Scientist: The target is a ribbon-helix-helix domain-containing protein from Azospirillum.

Target sequence: MKRRSLMINGRRVTLRMEKEIWQAVDDVARRRCMTVSDLVSEADRSRGNDSLTAAVRVGVVDYYRRLVDNLDRYGMTRAVLSKPFECRKTVSTEHTTLQ

Starting nanobody, numbered sequentially: QVQLVESGGGLVQAGGSLRLACIASGRTYSISVVAWFRQAPGKEREFVAAIMLSKGNTYYGESVKGRFTISRDNAKNTVYLQMNRLKPEDTAVYFCAAEKPWALLLDNPYGYDFWGQGTQVTVSS

The predicted pose of the binder on its target:
């Protein structure tokens, strides 16, 4: 279990989740051209009565299931031609590139 | 459950403008991206434009870049598509679609969870 502190919808929250879940969260945030705080804030706003960590874990699983399902239905060739929306590059020393 | 209703379709002369609206109702907190797709007779649905509701990032299909503008009014749960310099090739049924949180942000219809009924846009020469 790894602990991370994030700003979530205007408040500081500490979350404890498995290393593998944090790796997936980082990957989804990168694919979506946003910070982990932004991504987790989306989960927080939509979770209803679920715990935030439960919403994030379910969110990771659901994201990749939908991605795989999209690839299967749309076909590998068409999915390769179907571009995710690109992150805008900046002149800073850090940037996120979404493939 | 989210319901999407399009409005603003109609007949317009080539070179003209039209503004579509997509009004979301129901559990609107369960959507994060709204997109427009269009379908001409005998063709597959084509991506037109998308907007992230929280951050306002916008995305456009190549055939409409520079002519169409997508925007949002979160207070009204409404997304607009401003269509300028319309061409006969823009004639289609226009569909509003939405994705749940943690959206895939893809330009194909299989990534979208909710769909409107469509509104006809006809551009005469």

All structures and binding outcomes here are computed predictions, not laboratory measurements.

What does L104Y do in the binder's CDR3?

Colleague: It is predicted to weaken binding. The leucine rests against the target's helical Y63, R66 and L67, whereas the tyrosine variant has no reliable placement. That surface may suit a compact hydrophobic side chain better than a ring. The starting design remains the reference, our best so far.

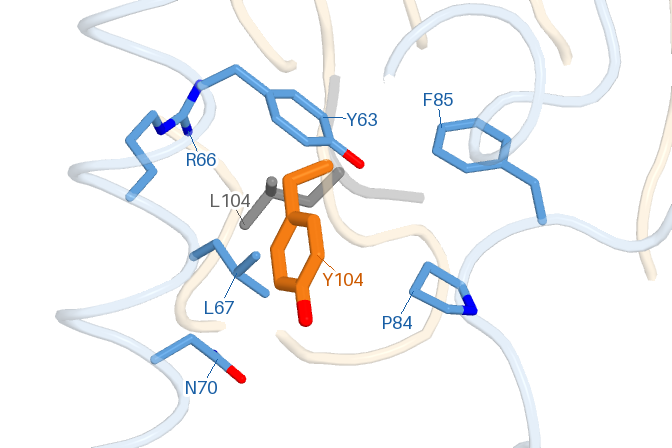
L104Y beside target Y63, R66 and L67, with the old side chain gray, the new one orange and target residues blue. The close-ups each come from a single predicted structure, whose polar contacts are dashed; the description keeps to bonds found in a majority of the models.

Scientist: And P101E/Y110L, both in CDR3?

Colleague: That is a much poorer predicted binder. Binder P101 lies against target S46, and binder Y110 against target R73 and Y74, but the variant cannot be docked with confidence. Losing proline could loosen the loop, though this trial cannot separate the edits.

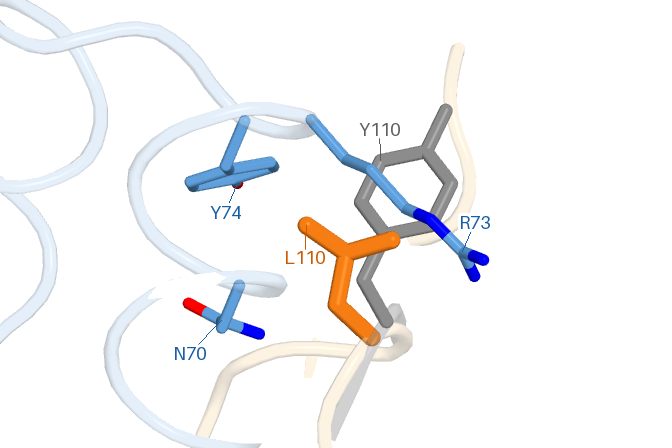
Y110L near target N70, R73 and Y74, with the variant overlaid on the earlier pose.

Scientist: What about L105F, in the same loop?

Colleague: Predicted binding is essentially unchanged, so the reference stays. The leucine only grazes target R32 and P84, while phenylalanine meets target N70 and S82. The binder shifts, gaining contacts through CDR1 and CDR2 but losing its K100 salt bridge to target D62. Gains and losses may cancel.

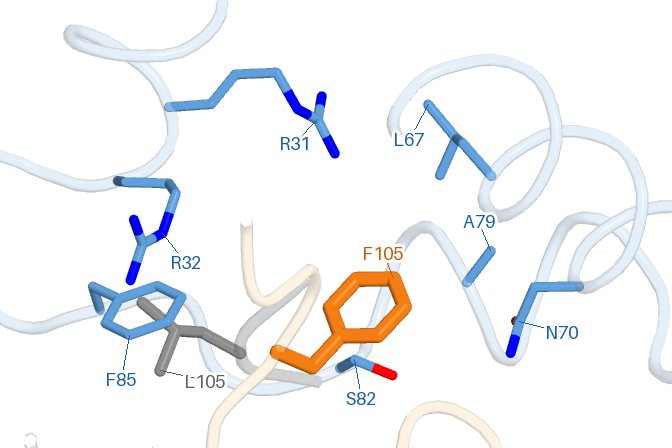
L105F among target R32, N70, S82 and F85.

Scientist: How does L104R fare?

Colleague: Predicted binding is sharply reduced. The leucine's contacts with target Y63, R66 and L67 give way to an uncertain pose. Arginine would bring positive charge near target R66 and, like tyrosine, is larger and more polar than this spot seems to favor.

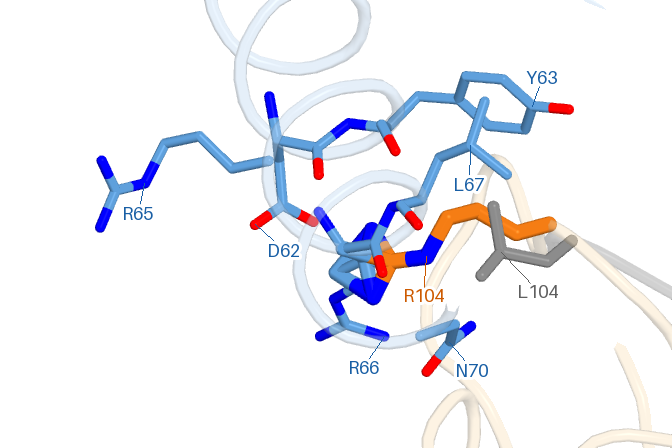
L104R near target Y63, R66 and L67.

Scientist: What happens with Y59W/Y110L?

Colleague: This is a better predicted binder and becomes the reference. In CDR2, Y59 hardly reaches target E86, whereas tryptophan lays its broader ring against target F85 and hydrogen-bonds to the E86 backbone. Binder L110 still touches target R73 and Y74, and adds a backbone hydrogen bond to N70. Elsewhere, binder M52 meets target M34, while binder E99 loses its salt bridge to target R66.

Neither edit can take sole credit, but tolerance of L110 here casts suspicion on P101E in the earlier pair.

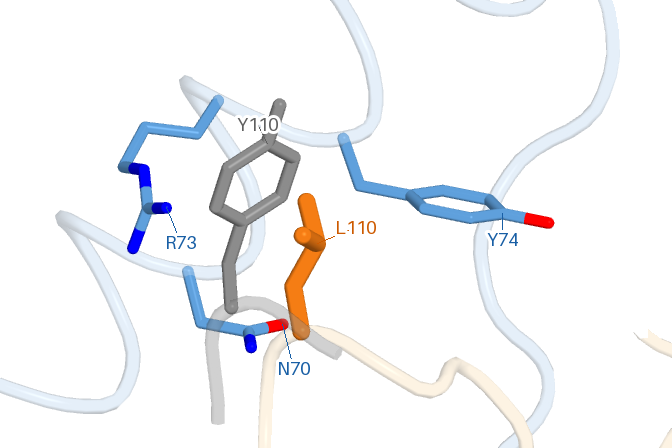
Y110L beside target N70, R73 and Y74.

Scientist: With those carried forward, what does S54L/N57G do in CDR2?

Colleague: The pair is predicted to weaken binding. Serine and asparagine only brush target E42 and C33, respectively. The new leucine reaches target R45, but glycine makes no lasting contact, and binder M52 and L104 lose touch with target M34 and N70. Glycine might make the loop too flexible, though either edit could be responsible.

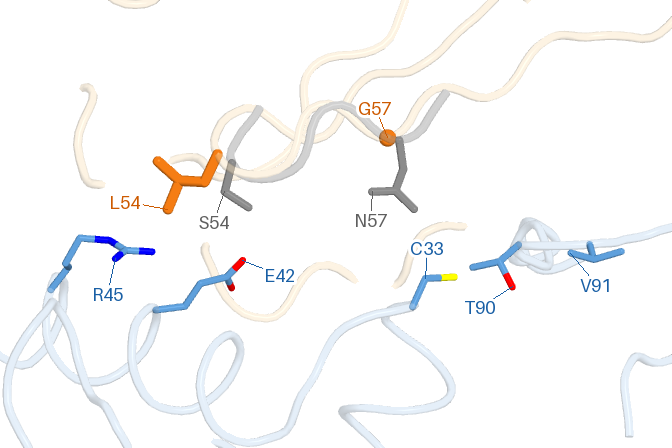
S54L/N57G near target C33, E42 and R45.

Scientist: And T58I/L110Y, which changes CDR2 and restores the CDR3 tyrosine?

Colleague: Predicted binding stays about level, and the reference stands. Isoleucine reaches target T90, where threonine has no stable partner. The restored tyrosine keeps target Y74 but gives up R73 and the backbone bond to N70. This hints that W59 matters more than L110, unless I58 is offsetting a loss.

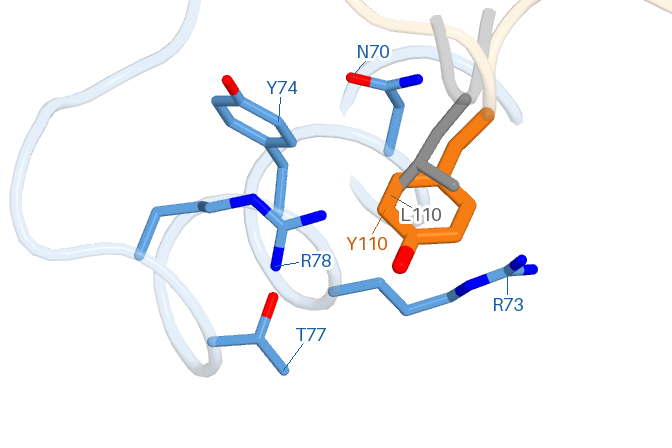
L110Y near target N70, R73 and Y74.

Scientist: What comes of L105E?

Colleague: It is predicted to strengthen binding, making it the new reference. The leucine by now lies against target R32 and F85, with a backbone bond to F85. Glutamate instead leans on target R31 and hydrogen-bonds to Y63. An acid plausibly suits this arginine-rich area, and it can accept a hydrogen bond that the leucine and phenylalanine side chains cannot.

The pose also moves: binder S32 bonds to target E42, and binder M52 leaves target M34 for D38 and E42. The benefit may therefore extend beyond the edited position.

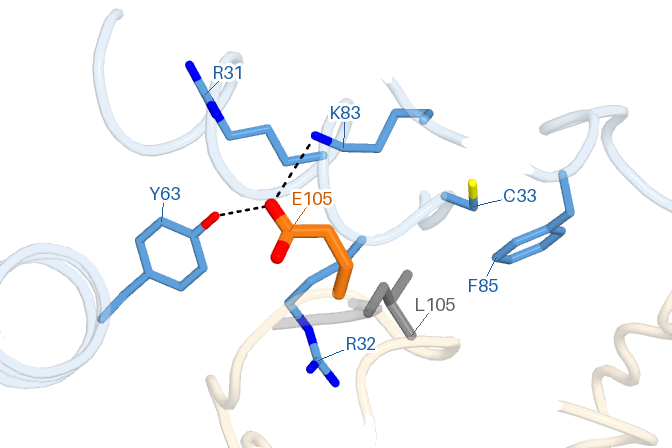
L105E among target R31, R32, Y63 and F85.

Scientist: Keeping E105, how does A103Y do in CDR3?

Colleague: Predicted binding falls steeply. The alanine hydrogen-bonds through its backbone to target R32, and with tyrosine no dependable pose emerges. A backbone bond needs a close approach, which a large ring probably obstructs.

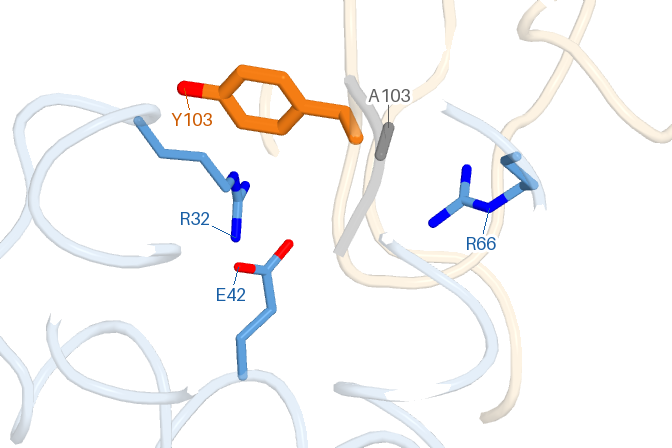
A103Y near target R32, E42 and R66.

Scientist: What about P101N/A103F?

Colleague: It is a far poorer predicted binder. Binder P101 sits against target E42 and binder A103 bonds to target R32, but the variant's placement is uncertain. That fits crowding by a ring at 103, although losing proline's rigidity could also contribute.

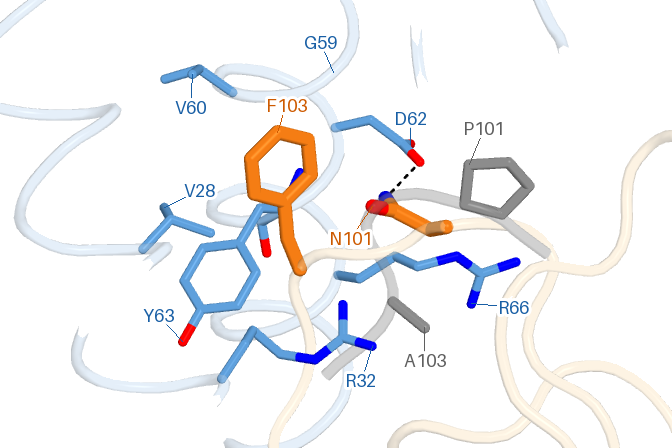
P101N/A103F near target V28, R32, Y63 and R66.

Scientist: What does V33Q do in CDR1?

Colleague: It is predicted to weaken binding greatly. Valine has only faint contact with target R32, M34 and E42. Glutamine reaches target F85, but the binder moves: its M52 trades target D38 and E42 for M34, and its N57 loses a hydrogen bond to D38. The small valine may help by leaving room for CDR2 to seat itself.

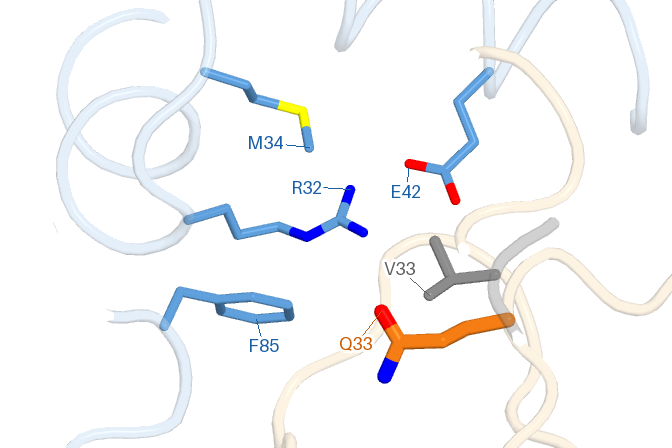
V33Q among target R32, M34, E42 and F85.

Scientist: And K55G/D107S, in CDR2 and CDR3?

Colleague: Predicted binding is reduced. The lysine lies along target D38 and forms a salt bridge with it, while glycine holds nothing steadily. Position 107 touches target F85 as either aspartate or serine. The lost bridge is the likelier cause, but the pose shifts and neither edit is isolated.

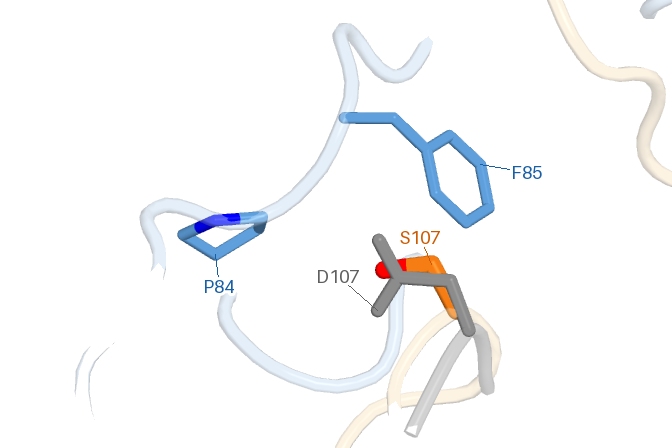
D107S beside target P84 and F85.

Scientist: How does K55D/L106E turn out?

Colleague: Predicted binding is greatly reduced, and the model finds no convincing pose. The reference pairs K55 with target D38 and rests CDR3's L106 on target R32. Aspartate at 55 would turn attraction into repulsion. Glutamate at 106 might seem suited to an arginine, but its own effect is hidden in this pair.

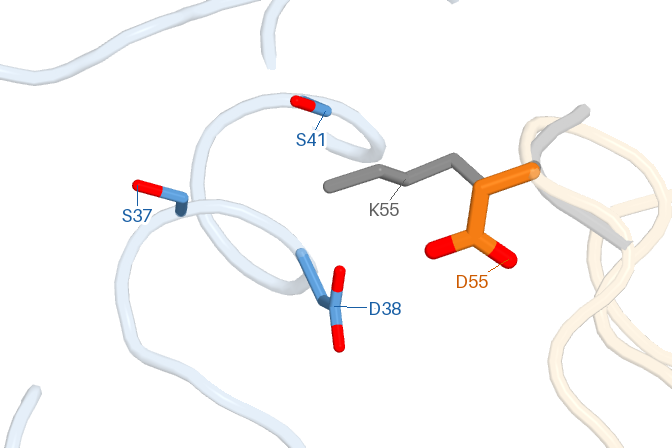
K55D near target S37, D38 and S41, with the variant overlaid on the earlier pose.

Scientist: What about D113Y, toward the end of CDR3?

Colleague: That makes a much poorer predicted binder. The aspartate forms a salt bridge with target R66, and the tyrosine variant has no trustworthy placement. A neutral ring cannot replace that charge pairing, which probably helps hold the loop against the helix.

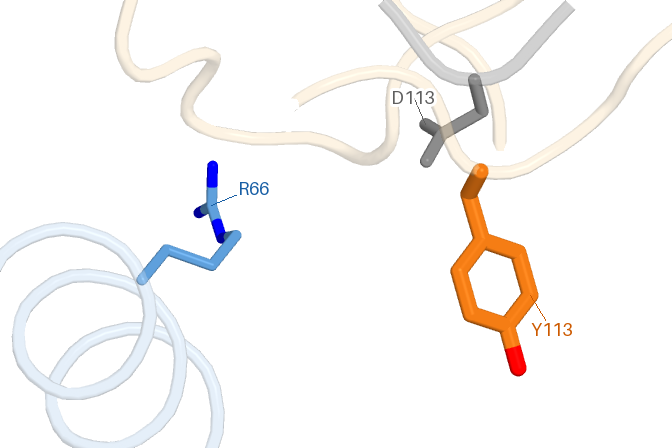
D113Y beside target R66.

Scientist: And T58Y/L106M?

Colleague: Predicted binding hardly changes, so the reference is kept. Threonine just skims target T90, while tyrosine touches target H95 and hydrogen-bonds to the E94 backbone. Methionine, however, only grazes target R32 and M34, where leucine sits snugly against R32. As the pose shifts, binder L104 also loses its backbone bond to R32. As with I58, extra contact toward the target's tail comes with no net gain.

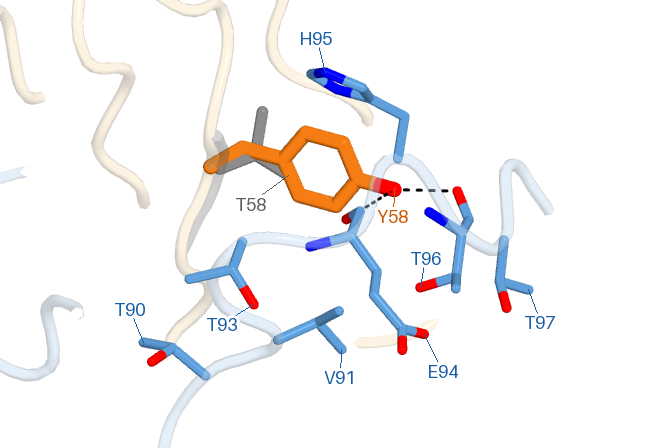
T58Y near target T90, E94 and H95.

Scientist: What does W102Y do in CDR3?

Colleague: It is predicted to weaken binding. Tryptophan nestles among the target's helical V28, L39, V56, G59 and V60, and hydrogen-bonds to the L39 backbone. Tyrosine keeps that bond and touches A43, but loses V28 and V56. Binder L104's backbone bond to target R32 also goes. The smaller ring seems to fill this hydrophobic pocket less completely.

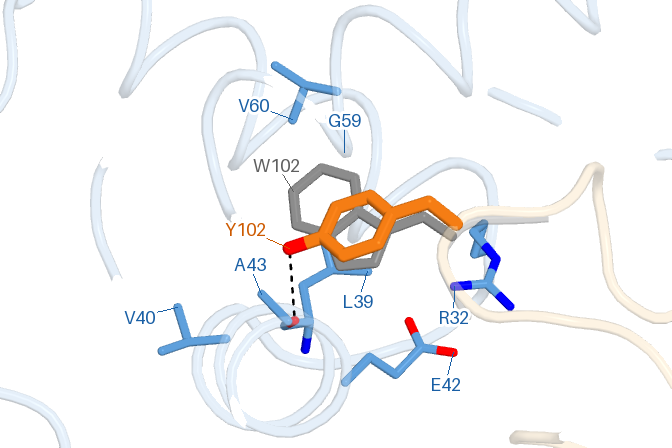
W102Y among target L39, A43, G59 and V60.

Scientist: And S32Y, in CDR1?

Colleague: Predicted binding drops markedly. Serine touches target E42 and hydrogen-bonds to it. Tyrosine contacts target E42 and R45 but lacks that bond, and binder M52 loses E42 while gaining M34. The ring likely cannot put its hydroxyl where the short serine does.

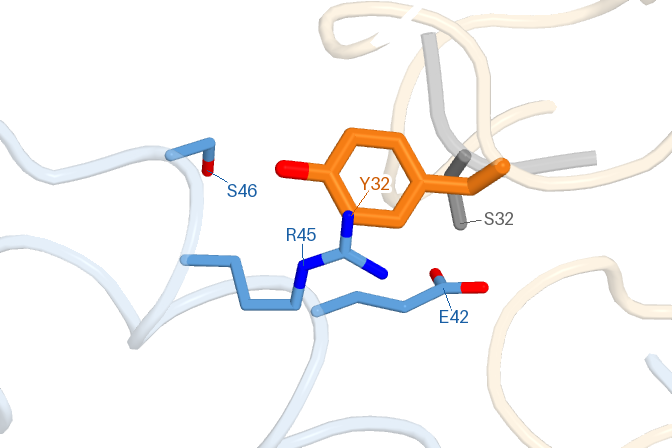
S32Y near target E42, R45 and S46.

Scientist: Which design comes out best overall?

Colleague: The one carrying Y59W/L105E/Y110L. It is a far better predicted binder than the start, although its modelled interface is only moderately confident.

Final sequence: QVQLVESGGGLVQAGGSLRLACIASGRTYSISVVAWFRQAPGKEREFVAAIMLSKGNTWYGESVKGRFTISRDNAKNTVYLQMNRLKPEDTAVYFCAAEKPWALELDNPLGYDFWGQGTQVTVSS

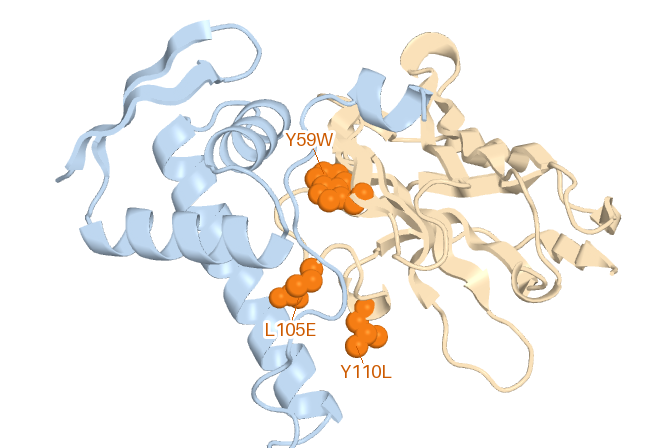
The whole final complex, with the target pale blue, the binder pale orange and side chains that differ from the start as orange spheres.

Scientist: So what does this target want from a binder?

Colleague: The predictions favor a CDR3 fitted closely to the target's helices. That means tryptophan at binder position 102 for the pocket around target V28, L39 and V60, a small residue at 103 near target R32, and leucine at 104 against target R66 and L67.

Around that core, they favor complementary polar groups: binder E105 by target R31 and Y63, binder D113 opposite target R66, and binder S32 bonded to target E42. Binder K55 opposite target D38 and binder W59 against target C33, M34 and F85 also look useful, though that evidence comes from paired edits, as does the case for keeping P101. Binder positions 58 and 110 appear more permissive.

The predictions argue against rings at binder positions 32, 103 and 113, tyrosine or arginine at 104, a smaller ring at 102, glutamine at 33 and probably an acid at 55. They also give little reward for a new contact that comes at the cost of established ones.